Biochemist: The target is a polyketide cyclase from Alcaligenaceae: MDSQTWAHQASRRIERSAKVVMDYMADLDALGRWSLGCFDTETVEPGLVVGTSLFDGGQTHVSVEILAEQGLIRYWVGSATQRTPRISAMVQPLDQNSCILIMLATRGADMDENRWLRLQRCHETELDLIQAQLHSAA

The starting nanobody, numbered sequentially along its chain, is: EVQLQESGGGLVQAGGSLRLSCAASGSISTFLLAGWYRQAPGKQREVVAVIFGDGDTMYVDSVKGRFTISRDNAKNTVYLQMNSLKPEDTAVYYCNVMSAATFGLSEWGKGTLVTVSS

Structure prediction before any mutation:
Amino acid sequence: MDSQTWAHQASRRIERSAKVVMDYMADLDALGRWSLGCFDTETVEPGLVVGTSLFDGGQTHVSVEILAEQGLIRYWVGSATQRTPRISAMVQPLDQNSCILIMLATRGADMDENRWLRLQRCHETELDLIQAQLHSAA
Amino acid sequence: EVQLQESGGGLVQAGGSLRLSCAASGSISTFLLAGWYRQAPGKQREVVAVIFGDGDTMYVDSVKGRFTISRDNAKNTVYLQMNSLKPEDTAVYYCNVMSAATFGLSEWGKGTLVTVSS
């Protein structure tokens, strides 16, 4: 498969309001239920979680940066002391009760092609999980 | 709801093989992902292998070529075939599944202990 060289994007229509979806995507406790790069999270301190990474079987730390006016959440991913903003979510309203959730990932400088393809596959599954979780909670 | 039971662990010499089983007591006809995880004493639980609903698989680098994840939908069972076992594979092994009904991973089971002696 010819992957996108520097970035991968995927989207899903969600039958929930943009506010509900923004809140869910910014919720670090919920992140441990959908993120394959950061499973089964525990809170390390306010605003920082640690979970298990599918990609290497080790720990990954995540914090969020909310850019509410832009409908954007930036995920800072890495170690407890060194994180980069490789993943973003954008929520675009469609109507009062639906929106488009868009996820963007950028390729890390040290990711080989197989690691990059795995990330892309996992992002598609994460969106399916998020959609299912948000729809069943209604 | 889905309840999971791990089995097949035991004591084995380095270089040996074990097959772990994860039997589900509820319907798993449409899972999005199933996986095997392990936790060594004093360490965090880590992912070992996953199988997606479409049959695609992923492994952590330390087990590639040695471990194989598979499933049997008719038996509602997920397997982990572990070959060429090493002492560093010693851990309690857990399975888990994700589906629309579980809001992420299902409830963790008790796991099954694998001990690899040198």

Structural biologist: None of these binders has been made or tested, so structures and binding effects alike are predictions.

Biochemist: Take Val50→Thr with Phe52→Tyr, in CDR2. Valine touches target Leu54, and phenylalanine touches target Arg121, Cys122 and Thr125. How does this mutant rank against our reference, the starting design?

Structural biologist: About level in predicted binding, so the reference stays. Threonine makes no steady contact, and tyrosine only grazes target Cys122 and Thr125. The contacts don't explain the tie.

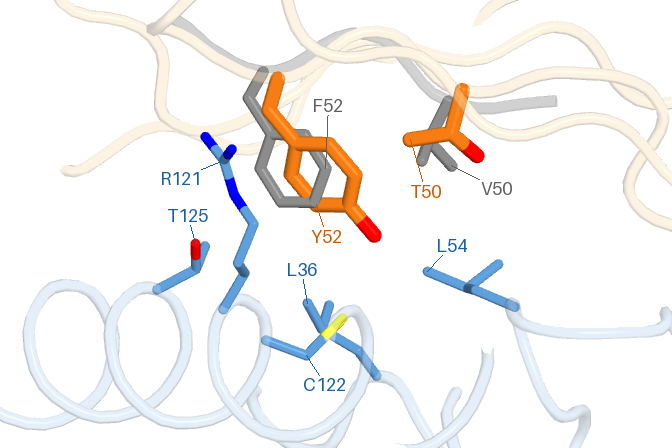
Val50→Thr and Phe52→Tyr near target Leu54, Arg121, Cys122 and Thr125, with old side chains gray, new ones orange and target residues blue. Each close-up shows one of several predicted models, with close polar atoms joined by dashes; the text goes by what most predictions agree on, which may be fewer bonds.

Biochemist: Leu32, in CDR1, rests against target Asp128 and Leu129. Does Leu32→Asn outperform the reference?

Structural biologist: Yes, it is predicted to bind better and becomes the reference. Asparagine retains only target Leu129, leaving the gain unexplained.

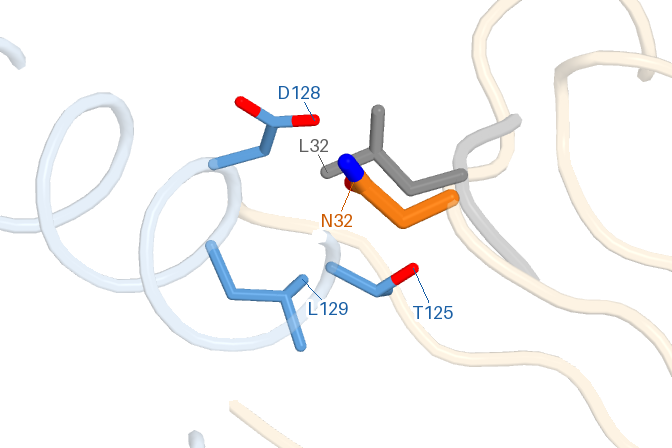
Leu32→Asn beside target Asp128 and Leu129.

Biochemist: In CDR3, Phe103 touches target Arg33 and Gln133, and Leu105 touches target Phe39. Would Phe103→Trp with Leu105→Ser tighten or loosen the grip?

Structural biologist: Loosen it greatly, by prediction, and no reliable binding pose emerges. Added bulk or lost hydrophobic contact could be responsible.

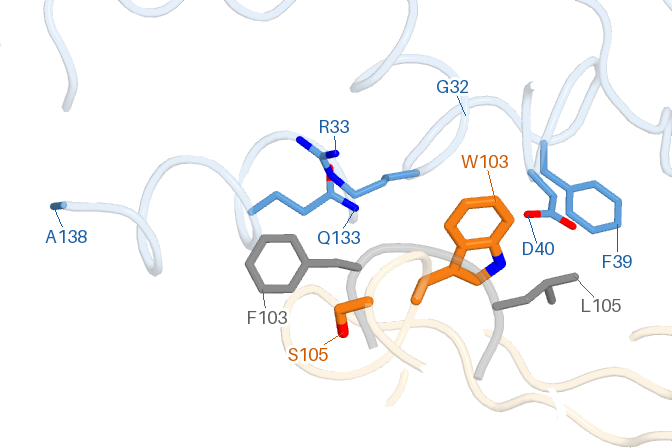
Phe103→Trp and Leu105→Ser near target Arg33, Phe39 and Gln133.

Biochemist: Gly104 just brushes target Arg33 and Gln133. Does binding rise after Gly104→Ser?

Structural biologist: No, predicted binding falls, and the binder's placement is uncertain. The loop may need glycine's small size or backbone freedom.

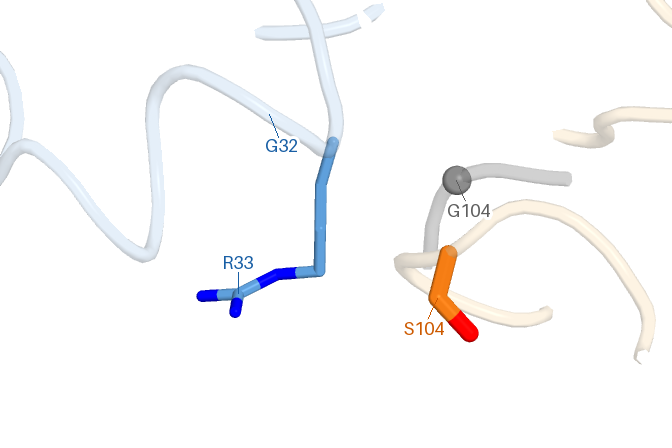
Gly104→Ser near target Gly32 and Arg33.

Biochemist: Met98 contacts target Leu36 and Leu129, while Ser106 has no steady partner. Suppose we have Met98→Arg and Ser106→Glu. Is this a poorer binder?

Structural biologist: No, a better one in the prediction, and our new reference. Arginine keeps target Leu129 and hydrogen-bonds to the backbone of target Arg33, though glutamate sits near the like charge of target Asp40. The pose shifts, and binder Asp56 gains a salt bridge to target Arg118. Arginine's long stem and polar tip plausibly suit this spot, but neither replacement is isolated.

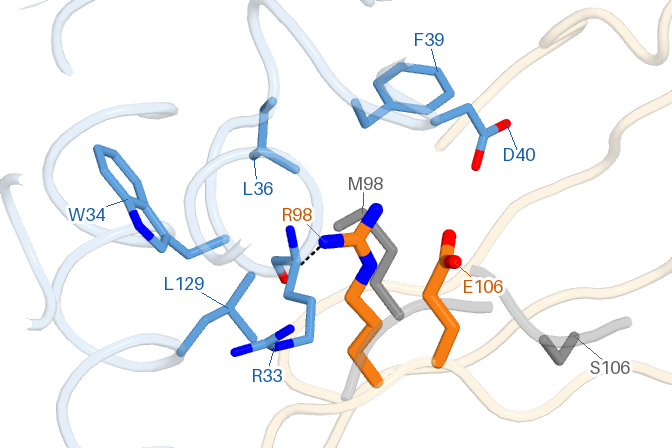
Met98→Arg and Ser106→Glu near target Arg33, Leu36, Asp40 and Leu129.

Biochemist: Phe52 lies against target Arg121, Cys122 and Thr125, and Met58 against target Leu54, Phe55 and Arg118. Does Phe52→Glu with Met58→Val reduce affinity?

Structural biologist: Yes, predicted affinity drops sharply. Glutamate only skims the target helix, and valine no longer reaches target Arg118. Swapping a ring for a charge while shortening its neighbor probably leaves this patch poorly covered.

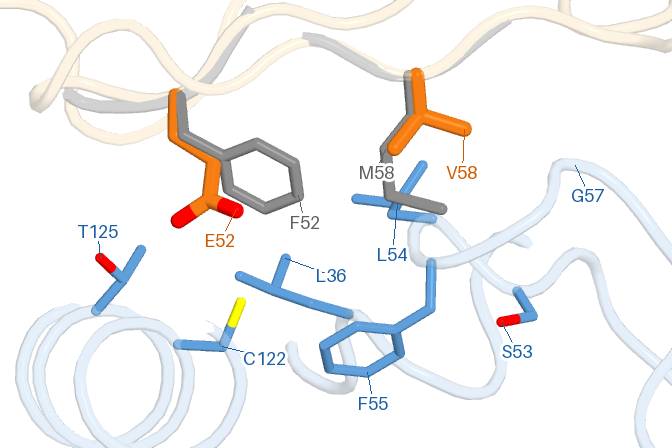
Phe52→Glu and Met58→Val near target Leu54, Phe55, Cys122 and Thr125, with the old binder laid onto the new pose.

Biochemist: Asn32 touches target Leu129, and Leu33 touches target Leu36. Where does Asn32→Ile with Leu33→Ile rank?

Structural biologist: Above the reference in predicted binding, so it takes over. Ile32 meets target Asp128 and Leu129, while Ile33 keeps target Leu36. Branching near the backbone may improve the fit; hydrophobicity alone is no explanation, since asparagine beats leucine at 32.

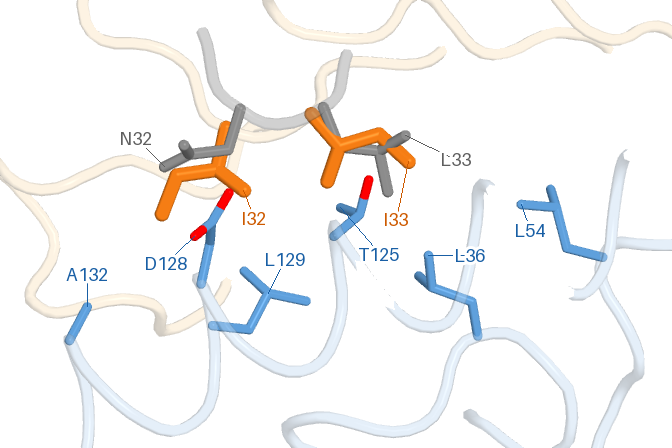
Asn32→Ile and Leu33→Ile beside target Leu36, Asp128 and Leu129.

Biochemist: Phe52 now contacts target Arg121 and Thr125, and Gly104's backbone hydrogen-bonds to target Gln133. Does Phe52→Gly with Gly104→Met outperform the reference?

Structural biologist: No, it is predicted to bind far worse, without a dependable pose. Removing the ring or crowding the loop could each do harm.

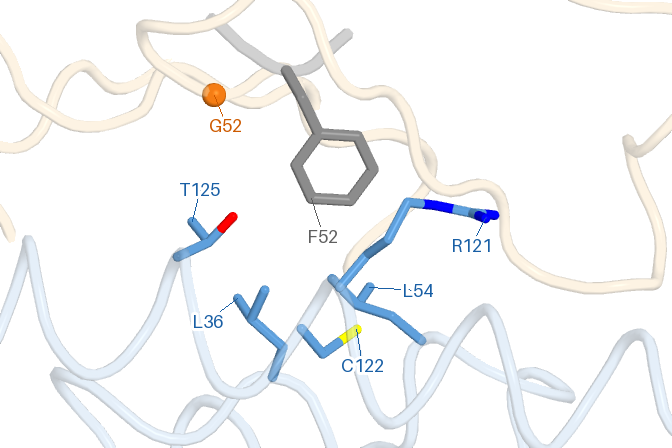
Phe52→Gly near target Arg121 and Thr125.

Biochemist: Would Phe52→Tyr alone, at that same contact with target Arg121 and Thr125, tighten or loosen the grip?

Structural biologist: The modelled grip loosens greatly, although tyrosine keeps both partners. Its hydroxyl may be hard to accommodate here, but the earlier tie alongside Val50→Thr suggests that any penalty depends on the surrounding residues.

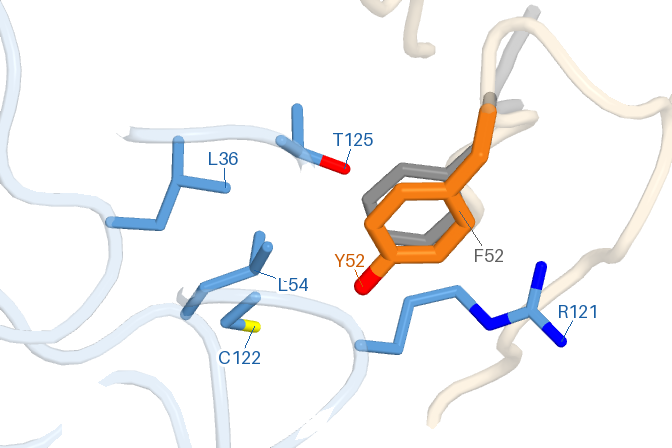
Phe52→Tyr beside target Arg121 and Thr125.

Biochemist: And does binding rise with Phe52→Trp there?

Structural biologist: No, computed binding falls. Tryptophan adds contact with target Cys122 and a hydrogen bond to target Thr125, but binder Ile32 loses target Asp128 and binder Ile33 loses target Leu36. The larger ring seems to gain locally at its neighbors' expense.

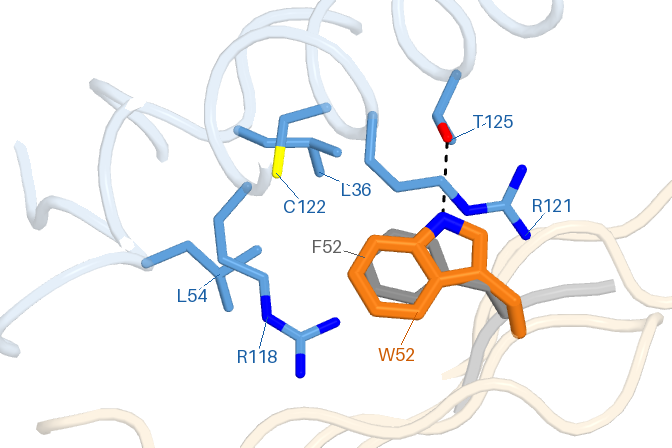
Phe52→Trp among target Leu36, Arg121, Cys122 and Thr125.

Biochemist: Val50 touches target Leu54, and Leu105 now touches target Arg33 and Gln133. Would Val50→Pro with Leu105→Ala make a poorer binder?

Structural biologist: No, it is predicted to be about as good, and the reference stands. Proline keeps target Leu54, while alanine has no steady partner. Leu105's contacts may therefore matter little.

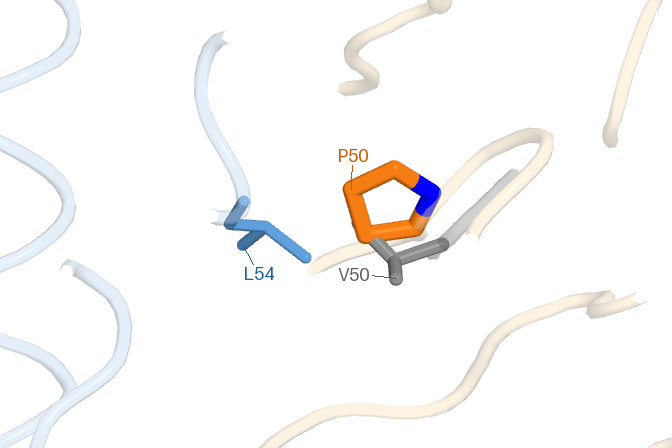
Val50→Pro beside target Leu54.

Biochemist: Phe103 rests on target Ser136 and shares a backbone hydrogen bond with target Gln133. Does Phe103→Ala reduce affinity?

Structural biologist: No, predicted affinity increases, and we carry it forward. Alanine lightly touches target Ala132, Gln133 and Ser136, and binder Met58 gains target Cys122. Shedding the ring may let the binder settle more comfortably.

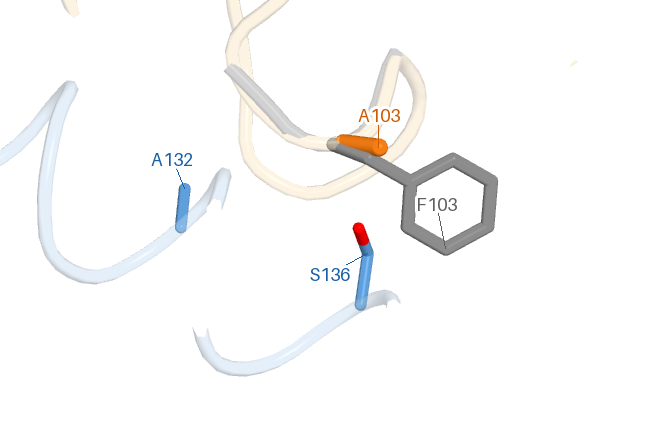
Phe103→Ala near target Ala132 and Ser136.

Biochemist: Phe52 still meets target Arg121 and Thr125, and Leu105 meets target Arg33 and Gln133. How does Phe52→Trp with Leu105→Thr rank?

Structural biologist: Far below the reference in predicted binding. Tryptophan again hydrogen-bonds to target Thr125, while threonine finds no lasting contact. The pose shifts, and binder Met58 loses target Phe55 and Cys122. Tryptophan is unfavorable alone, but threonine may add to the loss.

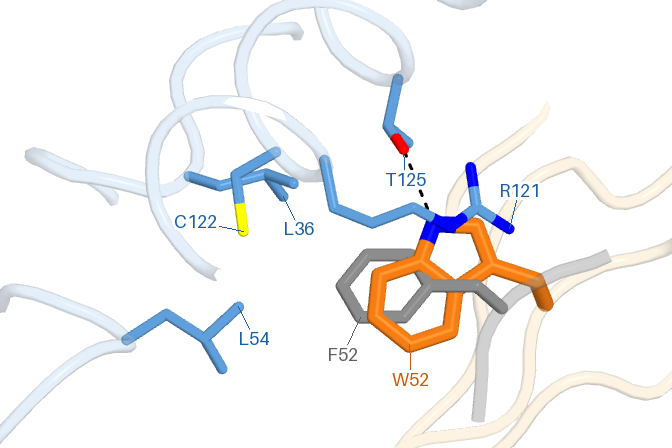
Phe52→Trp beside target Arg121 and Thr125.

Biochemist: Ile32 contacts target Asp128 and Leu129. Does Ile32→Leu outperform the reference when paired with Phe52→Ile, at the ring's usual site?

Structural biologist: No, it underperforms in the prediction. Leu32 keeps the same partners, while Ile52 touches target Leu36, Cys122 and Thr125 but loses target Arg121. A flat ring may suit that arginine better, though either replacement could be costly.

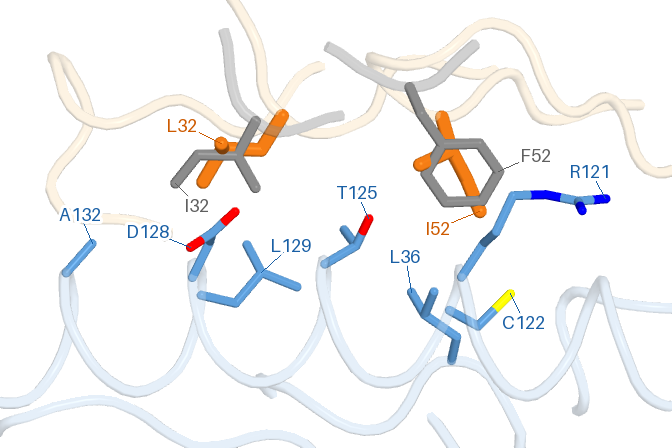
Ile32→Leu and Phe52→Ile near target Arg121, Thr125, Asp128 and Leu129.

Biochemist: Neither Ala100 nor Thr102 has a steady target contact. Would Ala100→Ser with Thr102→Pro tighten or loosen the grip?

Structural biologist: Tighten it, by prediction, giving a new reference. Serine grazes target Ala132, and proline has no steady partner. The pose shifts: binder Ile33 gains target Leu129, and framework Gln44 reaches target Glu42 and hydrogen-bonds to the backbone of target Val50. The effect looks indirect, perhaps through a reshaped or stiffer CDR3.

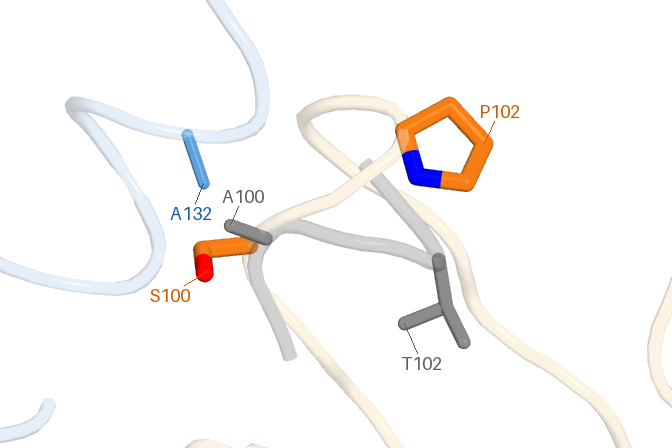
Ala100→Ser and Thr102→Pro near target Ala132.

Biochemist: Asp56 forms a salt bridge with target Arg121, and Ser99 brushes target Ala132. Does binding rise after Asp56→Arg with Ser99→Ala?

Structural biologist: No, predicted binding falls steeply. Alanine keeps the light contact, but arginine puts a positive charge against target Arg121, and binder Gln44 loses target Glu42 and Val50. Repulsion replacing attraction is the likeliest cause, though it isn't isolated.

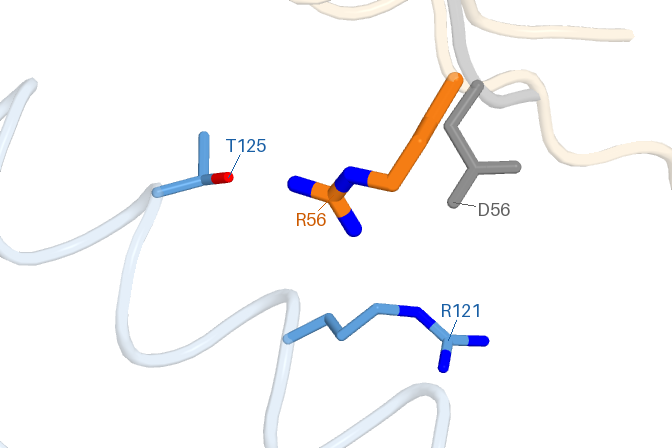
Asp56→Arg near target Arg121 and Thr125.

Biochemist: Which design is best overall?

Structural biologist: The one carrying Ile32, Ile33, Arg98, Ser100, Pro102, Ala103 and Glu106. It has a confidently modelled interface and far better predicted binding than the start: EVQLQESGGGLVQAGGSLRLSCAASGSISTFIIAGWYRQAPGKQREVVAVIFGDGDTMYVDSVKGRFTISRDNAKNTVYLQMNSLKPEDTAVYYCNVRSSAPAGLEEWGKGTLVTVSS

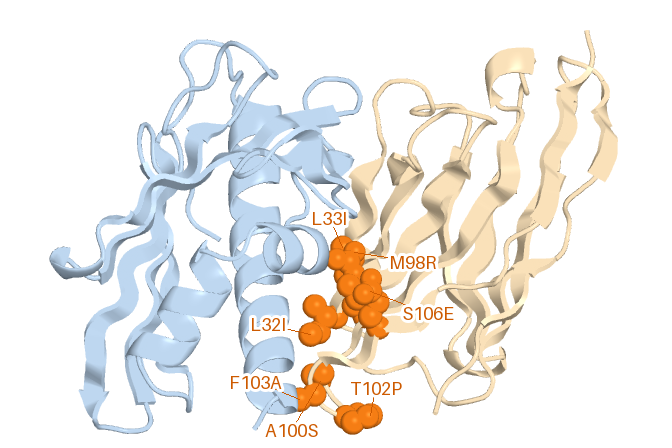
The final complex, with the target pale blue, the binder pale orange and side chains that differ from the start as orange spheres.

Biochemist: What does this target want from a binder?

Structural biologist: The predictions favor Phe52 against target Leu36, Arg121 and Thr125, with acidic Asp54 and Asp56 pairing with target Arg121. Hydrophobic binder residues 47, 50 and 58 cover target Leu54, and isoleucines at 32 and 33 cover target Leu36 and Leu129. Binder Arg98 reaches the backbone of target Arg33, Tyr37 and Trp108 meet target Phe39, and Gln44 and Arg45 make polar contacts with target Asp40.

In CDR3, the predictions favor a small residue at 103, glycine at 104, and Ser100 together with Pro102. They argue against replacing Phe52, even to gain a hydrogen bond, and against a positive charge facing target Arg121.